Mutating a helical minibinder against the histidine kinase SenX3

SenX3 is a sensor-like histidine kinase from Bifidobacterium, and the sequence used here may represent a single domain. The binding site is a largely helical surface of mixed hydrophobic and polar side chains.

Target sequence: MFADFNTMVEELGGIETMKNDFVSNVSHEIRNPLAAIKNYATMMRDMDMDKAQREECVRTIISASERLNALVTNTSNSTNSKARPSSPRPSTTT

The starting minibinder has 87 residues and three helices.

Starting sequence: PRRRRARRALRRPRSVAALTVAFVEYMEIAVDEGDVDVPEVVDEFVDAFERLAPDMSPLQREALREAARDVLEDVIEERRRRRRRRQ

A model of the two together, with the target as the first chain:
């Protein structure tokens, strides 16, 4: 006998909604660093830049690539963690 | 030759940065040549990324695929607009 069958069905629907929201939210966040990398790589190819400008573009591309990796790995569980303990603001949470 | 080199970099990336730059370079070359298989290119990018980030969850993989597809489609549309204006 399945007591709470209705609860189980409702929870399954909620899980599917959370999955779709997760994919949509994370996809949107991934697009930002991808677009940044595209834009800066295109600038480096198409524009004349001095050394300082090229180094800034490279640094930005590297930073966006690191953000991209963090979004698609478990390192983002650093806990909201990202807890920076010494201060109340990391309490954090929610 | 440039297309082949960029595609080769997609298959064996050394880092996430190198992979993403190769993805951008490959799609721009392929779009200029007028022959882009969006699902194939996106799948190659996602597969290569997964080899670099083996802890990636199925949901994160799906989100990466969706984002990569959207960016590639934007590049294709942008290039079509440029070609029509600059003829």
């Amino acid at each position: 006998m399945f007591a709470d069958f209705n609860t189980m069905v409702e929870e399954l629907g909620g899980i599917e909604t959370m999955k779709n929201d997760f994919v949509s939210n994370v996809s949107h966040e991934i697009r930002n660093p991808l677009a940044a990398i595209k834009n800066y790589a295109t600038m480096m190819r198409d524009m004349d830049m001095d050394k300082a400008q090229r180094e800034e573009c490279v640094r930005t591309i590297i930073s966006a690539s690191e953000r991209l990796n963090a979004l698609v790995t478990n390192t983002s569980n650093s806990t909201n963690s990202k807890a920076r303990p010494s201060s109340p603001r990391p309490s954090t949470t929610t | 030759p440039r297309r082949r080199r960029a595609r080769r970099a997609l298959r064996r990336p050394r880092s996430v940065a190198a992979l993403t730059v190769a993805f951008v370079e490959y799609m721009e070359i392929a779009v200029d040549e007028g022959d882009v298989d969006v699902p194939e290119v996106v799948d190659e990018f996602v597969d290569a990324f997964e080899r670099l980030a083996p802890d990636m969850s199925p949901l994160q993989r799906e989100a990466l695929r969706e984002a990569a597809r959207d960016v590639l489609e934007d590049v294709i549309e942008e290039r079509r607009r440029r070609r029509r204006r600059r003829q």

All structures and binding effects here are predictions; no binder has been made or tested. Each trial mutates the incumbent, the best design so far, and is compared with it.

Trial 1 makes Q60P in the binder's third helix, where Gln60 lies against target Phe22, Val72 and Thr73 and hydrogen-bonds to the Thr73 backbone. The mutation is predicted to destabilize the complex greatly, and no reliable pose emerges. Proline cannot supply that hydrogen bond and probably distorts the helix.

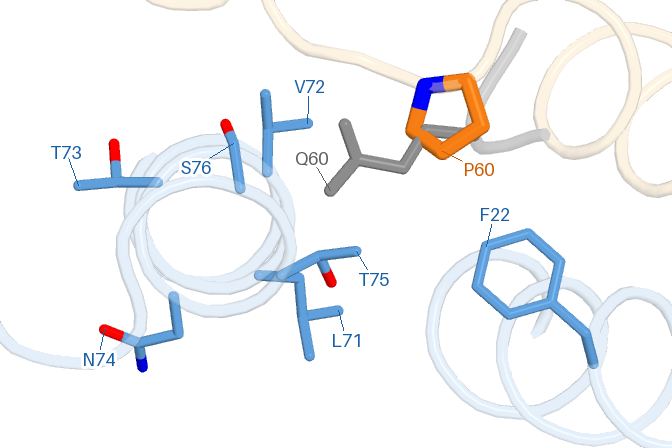
Q60P near target Phe22, Val72 and Thr73, with the old side chain gray, the new one orange and target residues blue. These views use one predicted model apiece and draw its polar contacts as dashes; only those that persist from model to model count as bonds in the text.

Trial 2, M56I, changes a loop methionine that rests on target Val72. Destabilization is predicted, and the binder's placement becomes uncertain. Isoleucine is also hydrophobic, but its shorter, branched side chain may not reach where flexible methionine does.

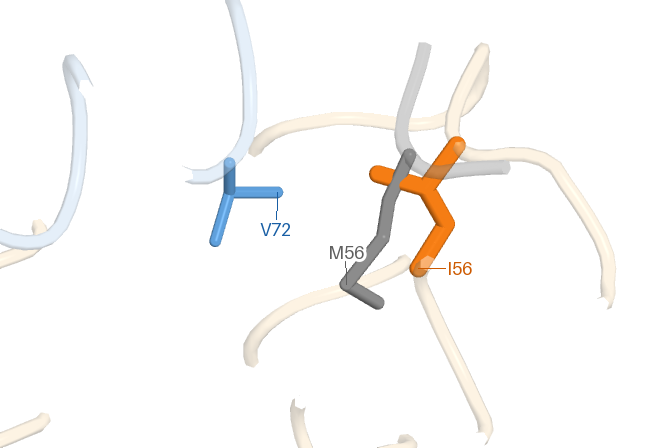
M56I beside target Val72.

In trial 3, V71W replaces a third-helix valine touching target Leu34. The model predicts a much less stable complex, with no dependable arrangement. The indole ring is probably too large for this space.

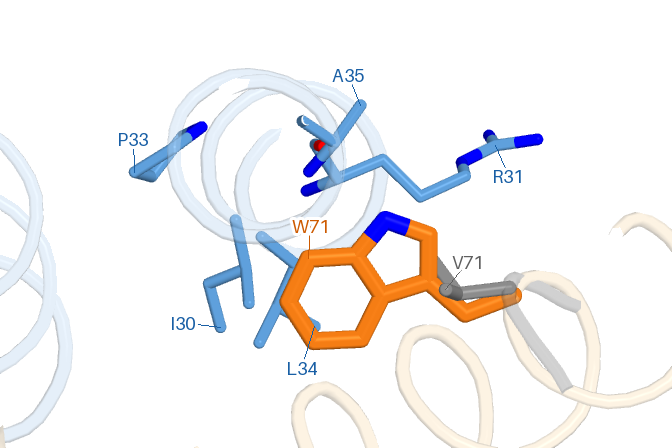
V71W near target Ile30, Arg31 and Leu34.

Trial 4 combines D55S/A63I/A67T. Loop residue Asp55 grazes target Asn74. In the third helix, Ala63 meets target Val23, Val26 and Ser27, while Ala67 meets Ser27, Ile30 and Arg31, with a backbone hydrogen bond to Ser27. Together the mutations are predicted to destabilize the complex severely, leaving the pose unresolved. Branched side chains may hold apart helices that alanine lets approach closely.

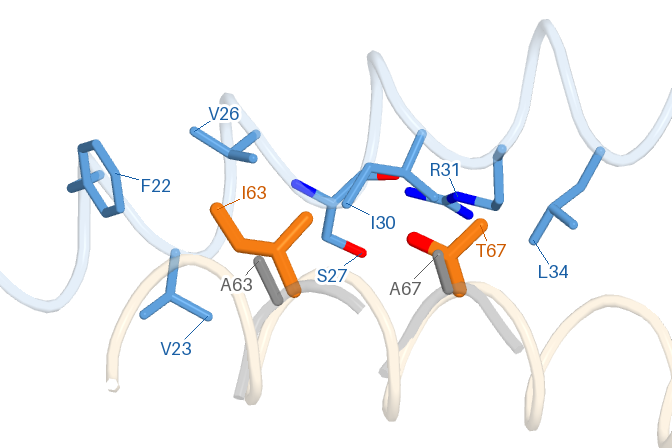
A63I and A67T facing target Val23, Val26, Ser27 and Ile30.

Trial 5, E66T/A67E, alters neighbors that both contact target Ser27. A large loss of stability is predicted, without a trustworthy pose. Glutamate at 67 might pair with target Arg31, but it could also force bulk and charge against Ile30. The threonine may share responsibility.

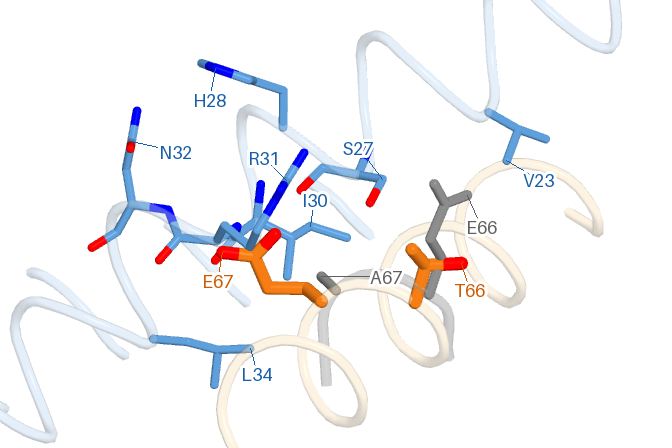
E66T and A67E near target Ser27, Ile30 and Arg31.

Trial 6 introduces F49L/A53M/L64T. Second-helix Phe49 covers target Leu68, Asn69 and Val72, loop residue Ala53 brushes Asn69 and Thr73, and third-helix Leu64 touches Ile30. The set is predicted to be strongly destabilizing, and the binder finds no clear position. Shrinking two hydrophobic side chains plausibly loosens the interface.

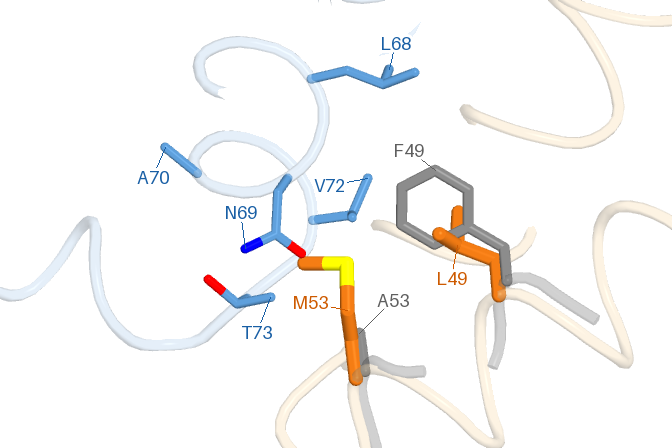
F49L and A53M near target Leu68, Asn69, Val72 and Thr73.

Trial 7 makes L10R/P13A/F45W. Leu10 and Pro13, in the first helix, have no steady target contact, and Phe45, in the second, only skims target Leu34. The combination is predicted to stabilize the complex greatly and becomes the incumbent.

The pose shifts. Ala13 sits against target Ser65 and Glu66, with a backbone hydrogen bond to Ser65, Trp45 packs against Leu34, and Arg10 grazes Glu66. Binder Arg14 gains target Ile62 and Val71 gains Lys38, while Phe49 loses Asn69. Removing proline may regularize the helix, and the larger ring may fill a gap, but these contributions cannot be separated.

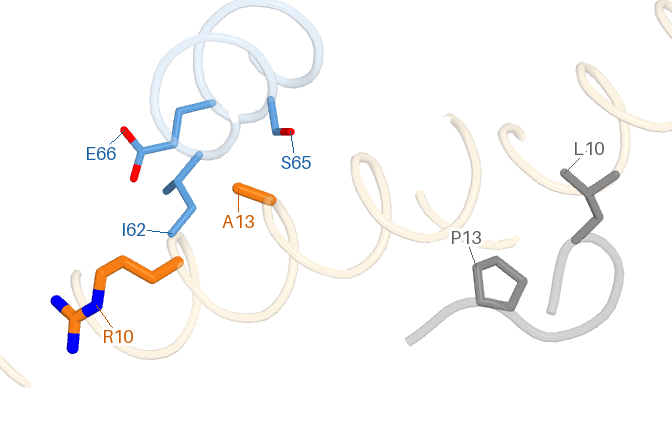
L10R and P13A near target Ile62, Ser65 and Glu66.

Trial 8 is T20A/E28D/W45F. In the first helix, Thr20 touches target Ile37 and Glu28 forms a salt bridge with Arg45; Trp45 lies on target Leu34. Predicted stability falls sharply. Ala20 and Asp28 keep those partners, but Phe45 hardly reaches Leu34. Binder Ala13 and Arg14 lose their packing on target Ser65 and Ile62, and new contacts from Val21 and Glu78 evidently do not compensate. The result fits a useful role for tryptophan without isolating it.

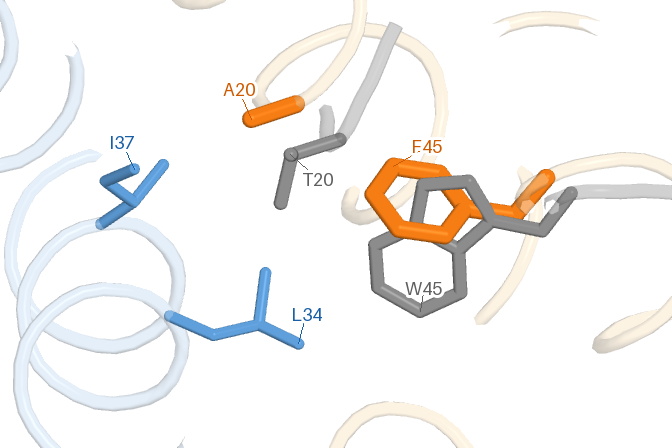
T20A and W45F beside target Leu34 and Ile37.

In trial 9, M56R/L64E/A68E places charges where Met56 contacts target Val72, Leu64 contacts Ile30 and third-helix Ala68 just reaches Leu34. The complex is predicted to be heavily destabilized, and its geometry is uncertain. Burying charges against hydrophobic partners would cost hydration with little in return.

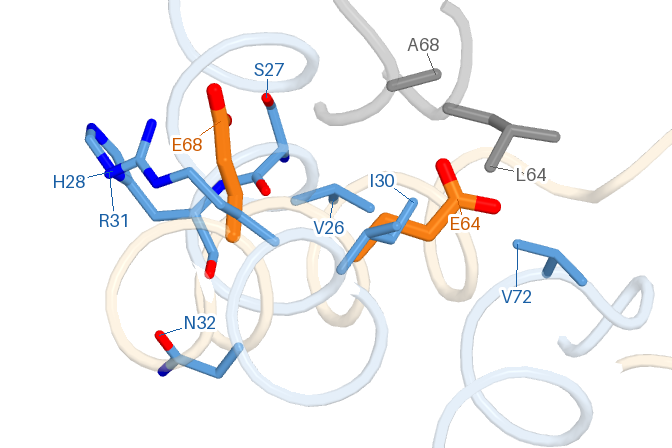
L64E and A68E near target Val26, Ile30 and Arg31.

Trial 10 pairs E28R/Q60E. Glu28 bridges to target Arg45, and Gln60 now touches Val72 and hydrogen-bonds to the backbones of Leu71 and Thr73. The prediction is a large destabilization with no settled pose. Arginine would repel Arg45, and glutamate cannot donate hydrogen bonds to backbone carbonyls; either could be responsible.

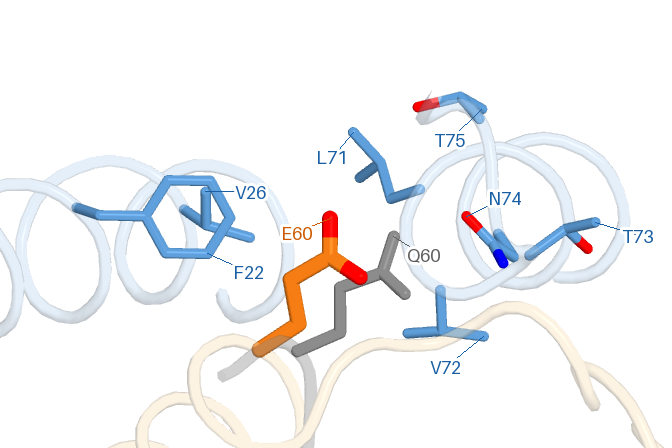
Q60E near target Leu71, Val72 and Thr73.

Trial 11 makes V24F/A53V. First-helix Val24 leans on target Lys38, and Ala53 now grazes Val72. This pair is predicted to stabilize the complex and is carried forward. Phe24 keeps the Lys38 contact, while Val53 lightly touches Asn69 and Thr73. The backbone hydrogen bond to target Ser65 passes from Ala13 to Ala17. Binder Val21 gains Ala41, Val16 loses Leu68, and Gln60 gains packing on Thr73 but loses its bond to Leu71. Larger hydrophobic groups may improve the fit, though the contacts give no clear explanation.

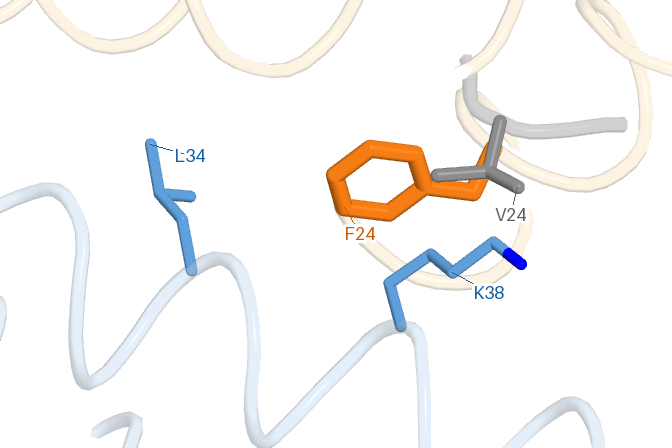
V24F beside target Leu34 and Lys38.

Trial 12, V16T, changes a first-helix valine resting on target Ser65. It is predicted to stabilize the complex, giving a new incumbent. Thr16 hydrogen-bonds to Ser65 and Asn69 and packs against the latter. Ala13 regains its bond to Ser65, Phe24 reaches target Leu34, and Val53 settles on Asn69. Threonine keeps valine's shape but exchanges a methyl for a hydroxyl, which likely suits these polar neighbors.

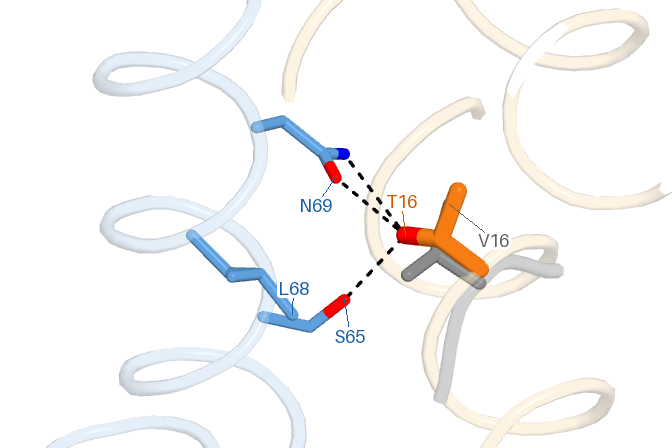
V16T near target Ser65, Leu68 and Asn69.

In trial 13, L59A trims a third-helix leucine that spans target Lys19, Phe22 and Val23. This single mutation is predicted to destabilize the complex greatly, and no convincing pose remains. Alanine favors helices, so lost hydrophobic contact is the likelier cause.

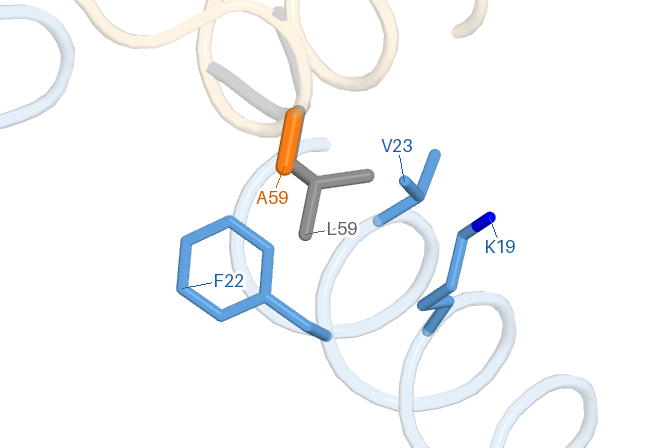
L59A facing target Lys19, Phe22 and Val23.

Trial 14 combines M56I/Q60P/E66Q. Met56 touches target Val72, Gln60 touches Phe22 and Val72, and Glu66 touches Ser27. Severe destabilization is predicted, with the placement in doubt. The first two mutations were each unfavorable alone, so little can be inferred about E66Q.

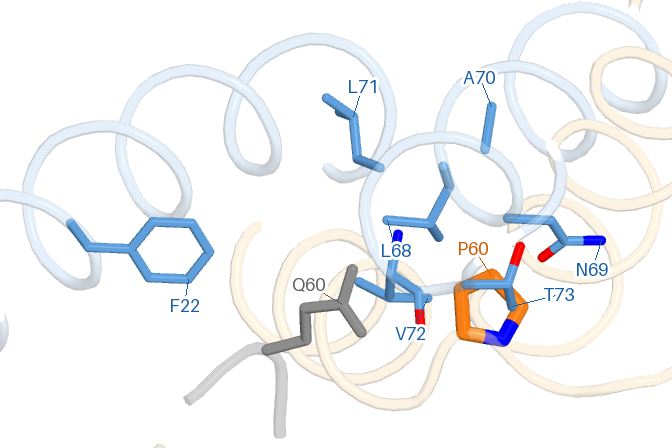
Q60P near target Phe22, Leu71 and Val72.

Trial 15, R12A/Q60P, changes the same glutamine along with first-helix Arg12, which brushes target Asn69. The modelled complex is much less stable and lacks a reliable pose. The proline could account for this by itself.

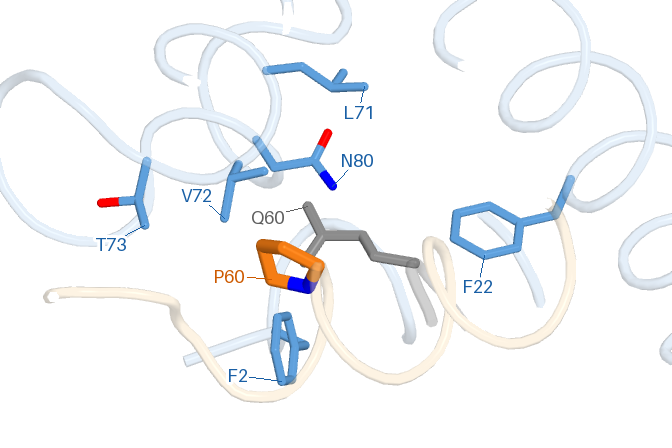
Q60P beside target Phe22, Val72 and Thr73.

Trial 16 makes M56I/Q60P, at two residues that share target Val72. These too are predicted to destabilize the complex strongly, leaving no defined arrangement. E66Q is therefore not needed for a loss like that in trial 14.

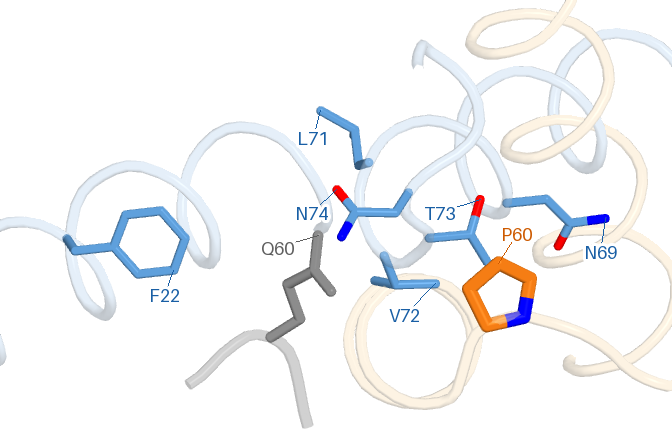
Q60P near target Phe22, Asn69 and Val72.

Trial 17 is Q60P/E66Q/R81E. Gln60 and Glu66 have the contacts just described, and third-helix Arg81 has no lasting target partner. A steep drop in stability is predicted, and the pose is unresolved. Met56 is intact here, which again points to proline disrupting the helix.

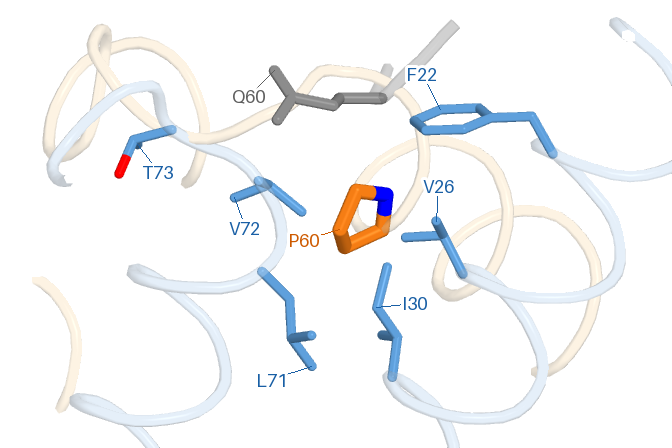
Q60P near target Phe22, Val26 and Val72.

Trial 18 introduces A17E/P54E/E66N. First-helix Ala17 makes a backbone hydrogen bond to target Ser65, loop residue Pro54 rests on Thr73, and Glu66 on Ser27. The set is predicted to destabilize the complex greatly, with no credible pose. Glutamate may crowd the close approach at 17, and losing proline may loosen the loop, but no mutation is isolated.

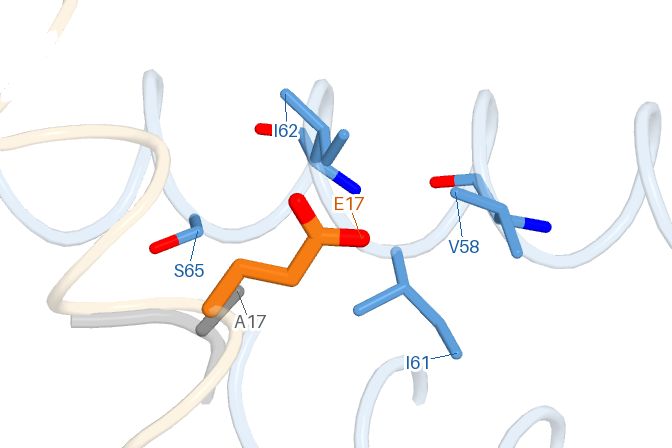
A17E near target Ile61, Ile62 and Ser65.

The best design overall comes from trial 12 and carries L10R/P13A/V16T/V24F/F45W/A53V. Its interface is modelled with confidence, and it is predicted to form a much more stable complex than the starting design.

Final sequence: PRRRRARRARRRARSTAALTVAFFEYMEIAVDEGDVDVPEVVDEWVDAFERLVPDMSPLQREALREAARDVLEDVIEERRRRRRRRQ

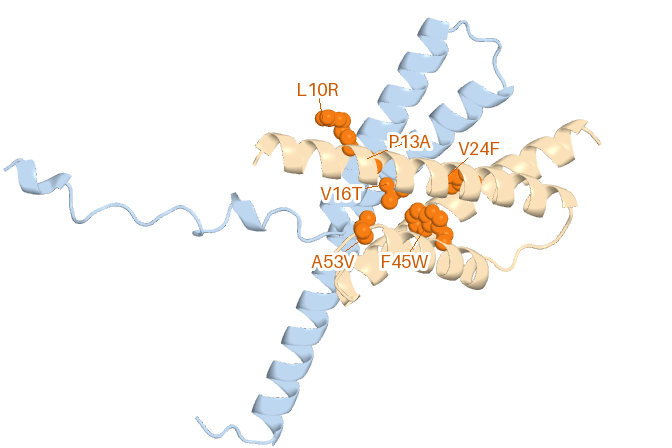
The final complex, with the target pale blue, the binder pale orange and the mutated side chains as orange spheres.

The predictions favor a binder that covers SenX3's hydrophobic patches with well-fitted side chains. Single mutations support leucine at binder position 59 against target Phe22 and Val23, methionine at 56 and glutamine at 60 against Val72, and compact valine at 71 against Leu34. Beside target Ser65 and Asn69, they favor the hydroxyl of threonine at 16.

Less directly, grouped mutations favor large aromatics at binder positions 24, 45 and 49, leucine at 64 against target Ile30, and alanine at 13, 17, 63 and 67, where the helices approach closely. Glu28 and Asp70 offer complementary charges to target Arg45 and Arg31. The changes to avoid, by these predictions, are proline at 60, isoleucine at 56, truncation at 59 and great bulk at 71, and probably also larger residues at 63 and 67, charges against hydrophobic patches and a positive residue at 28.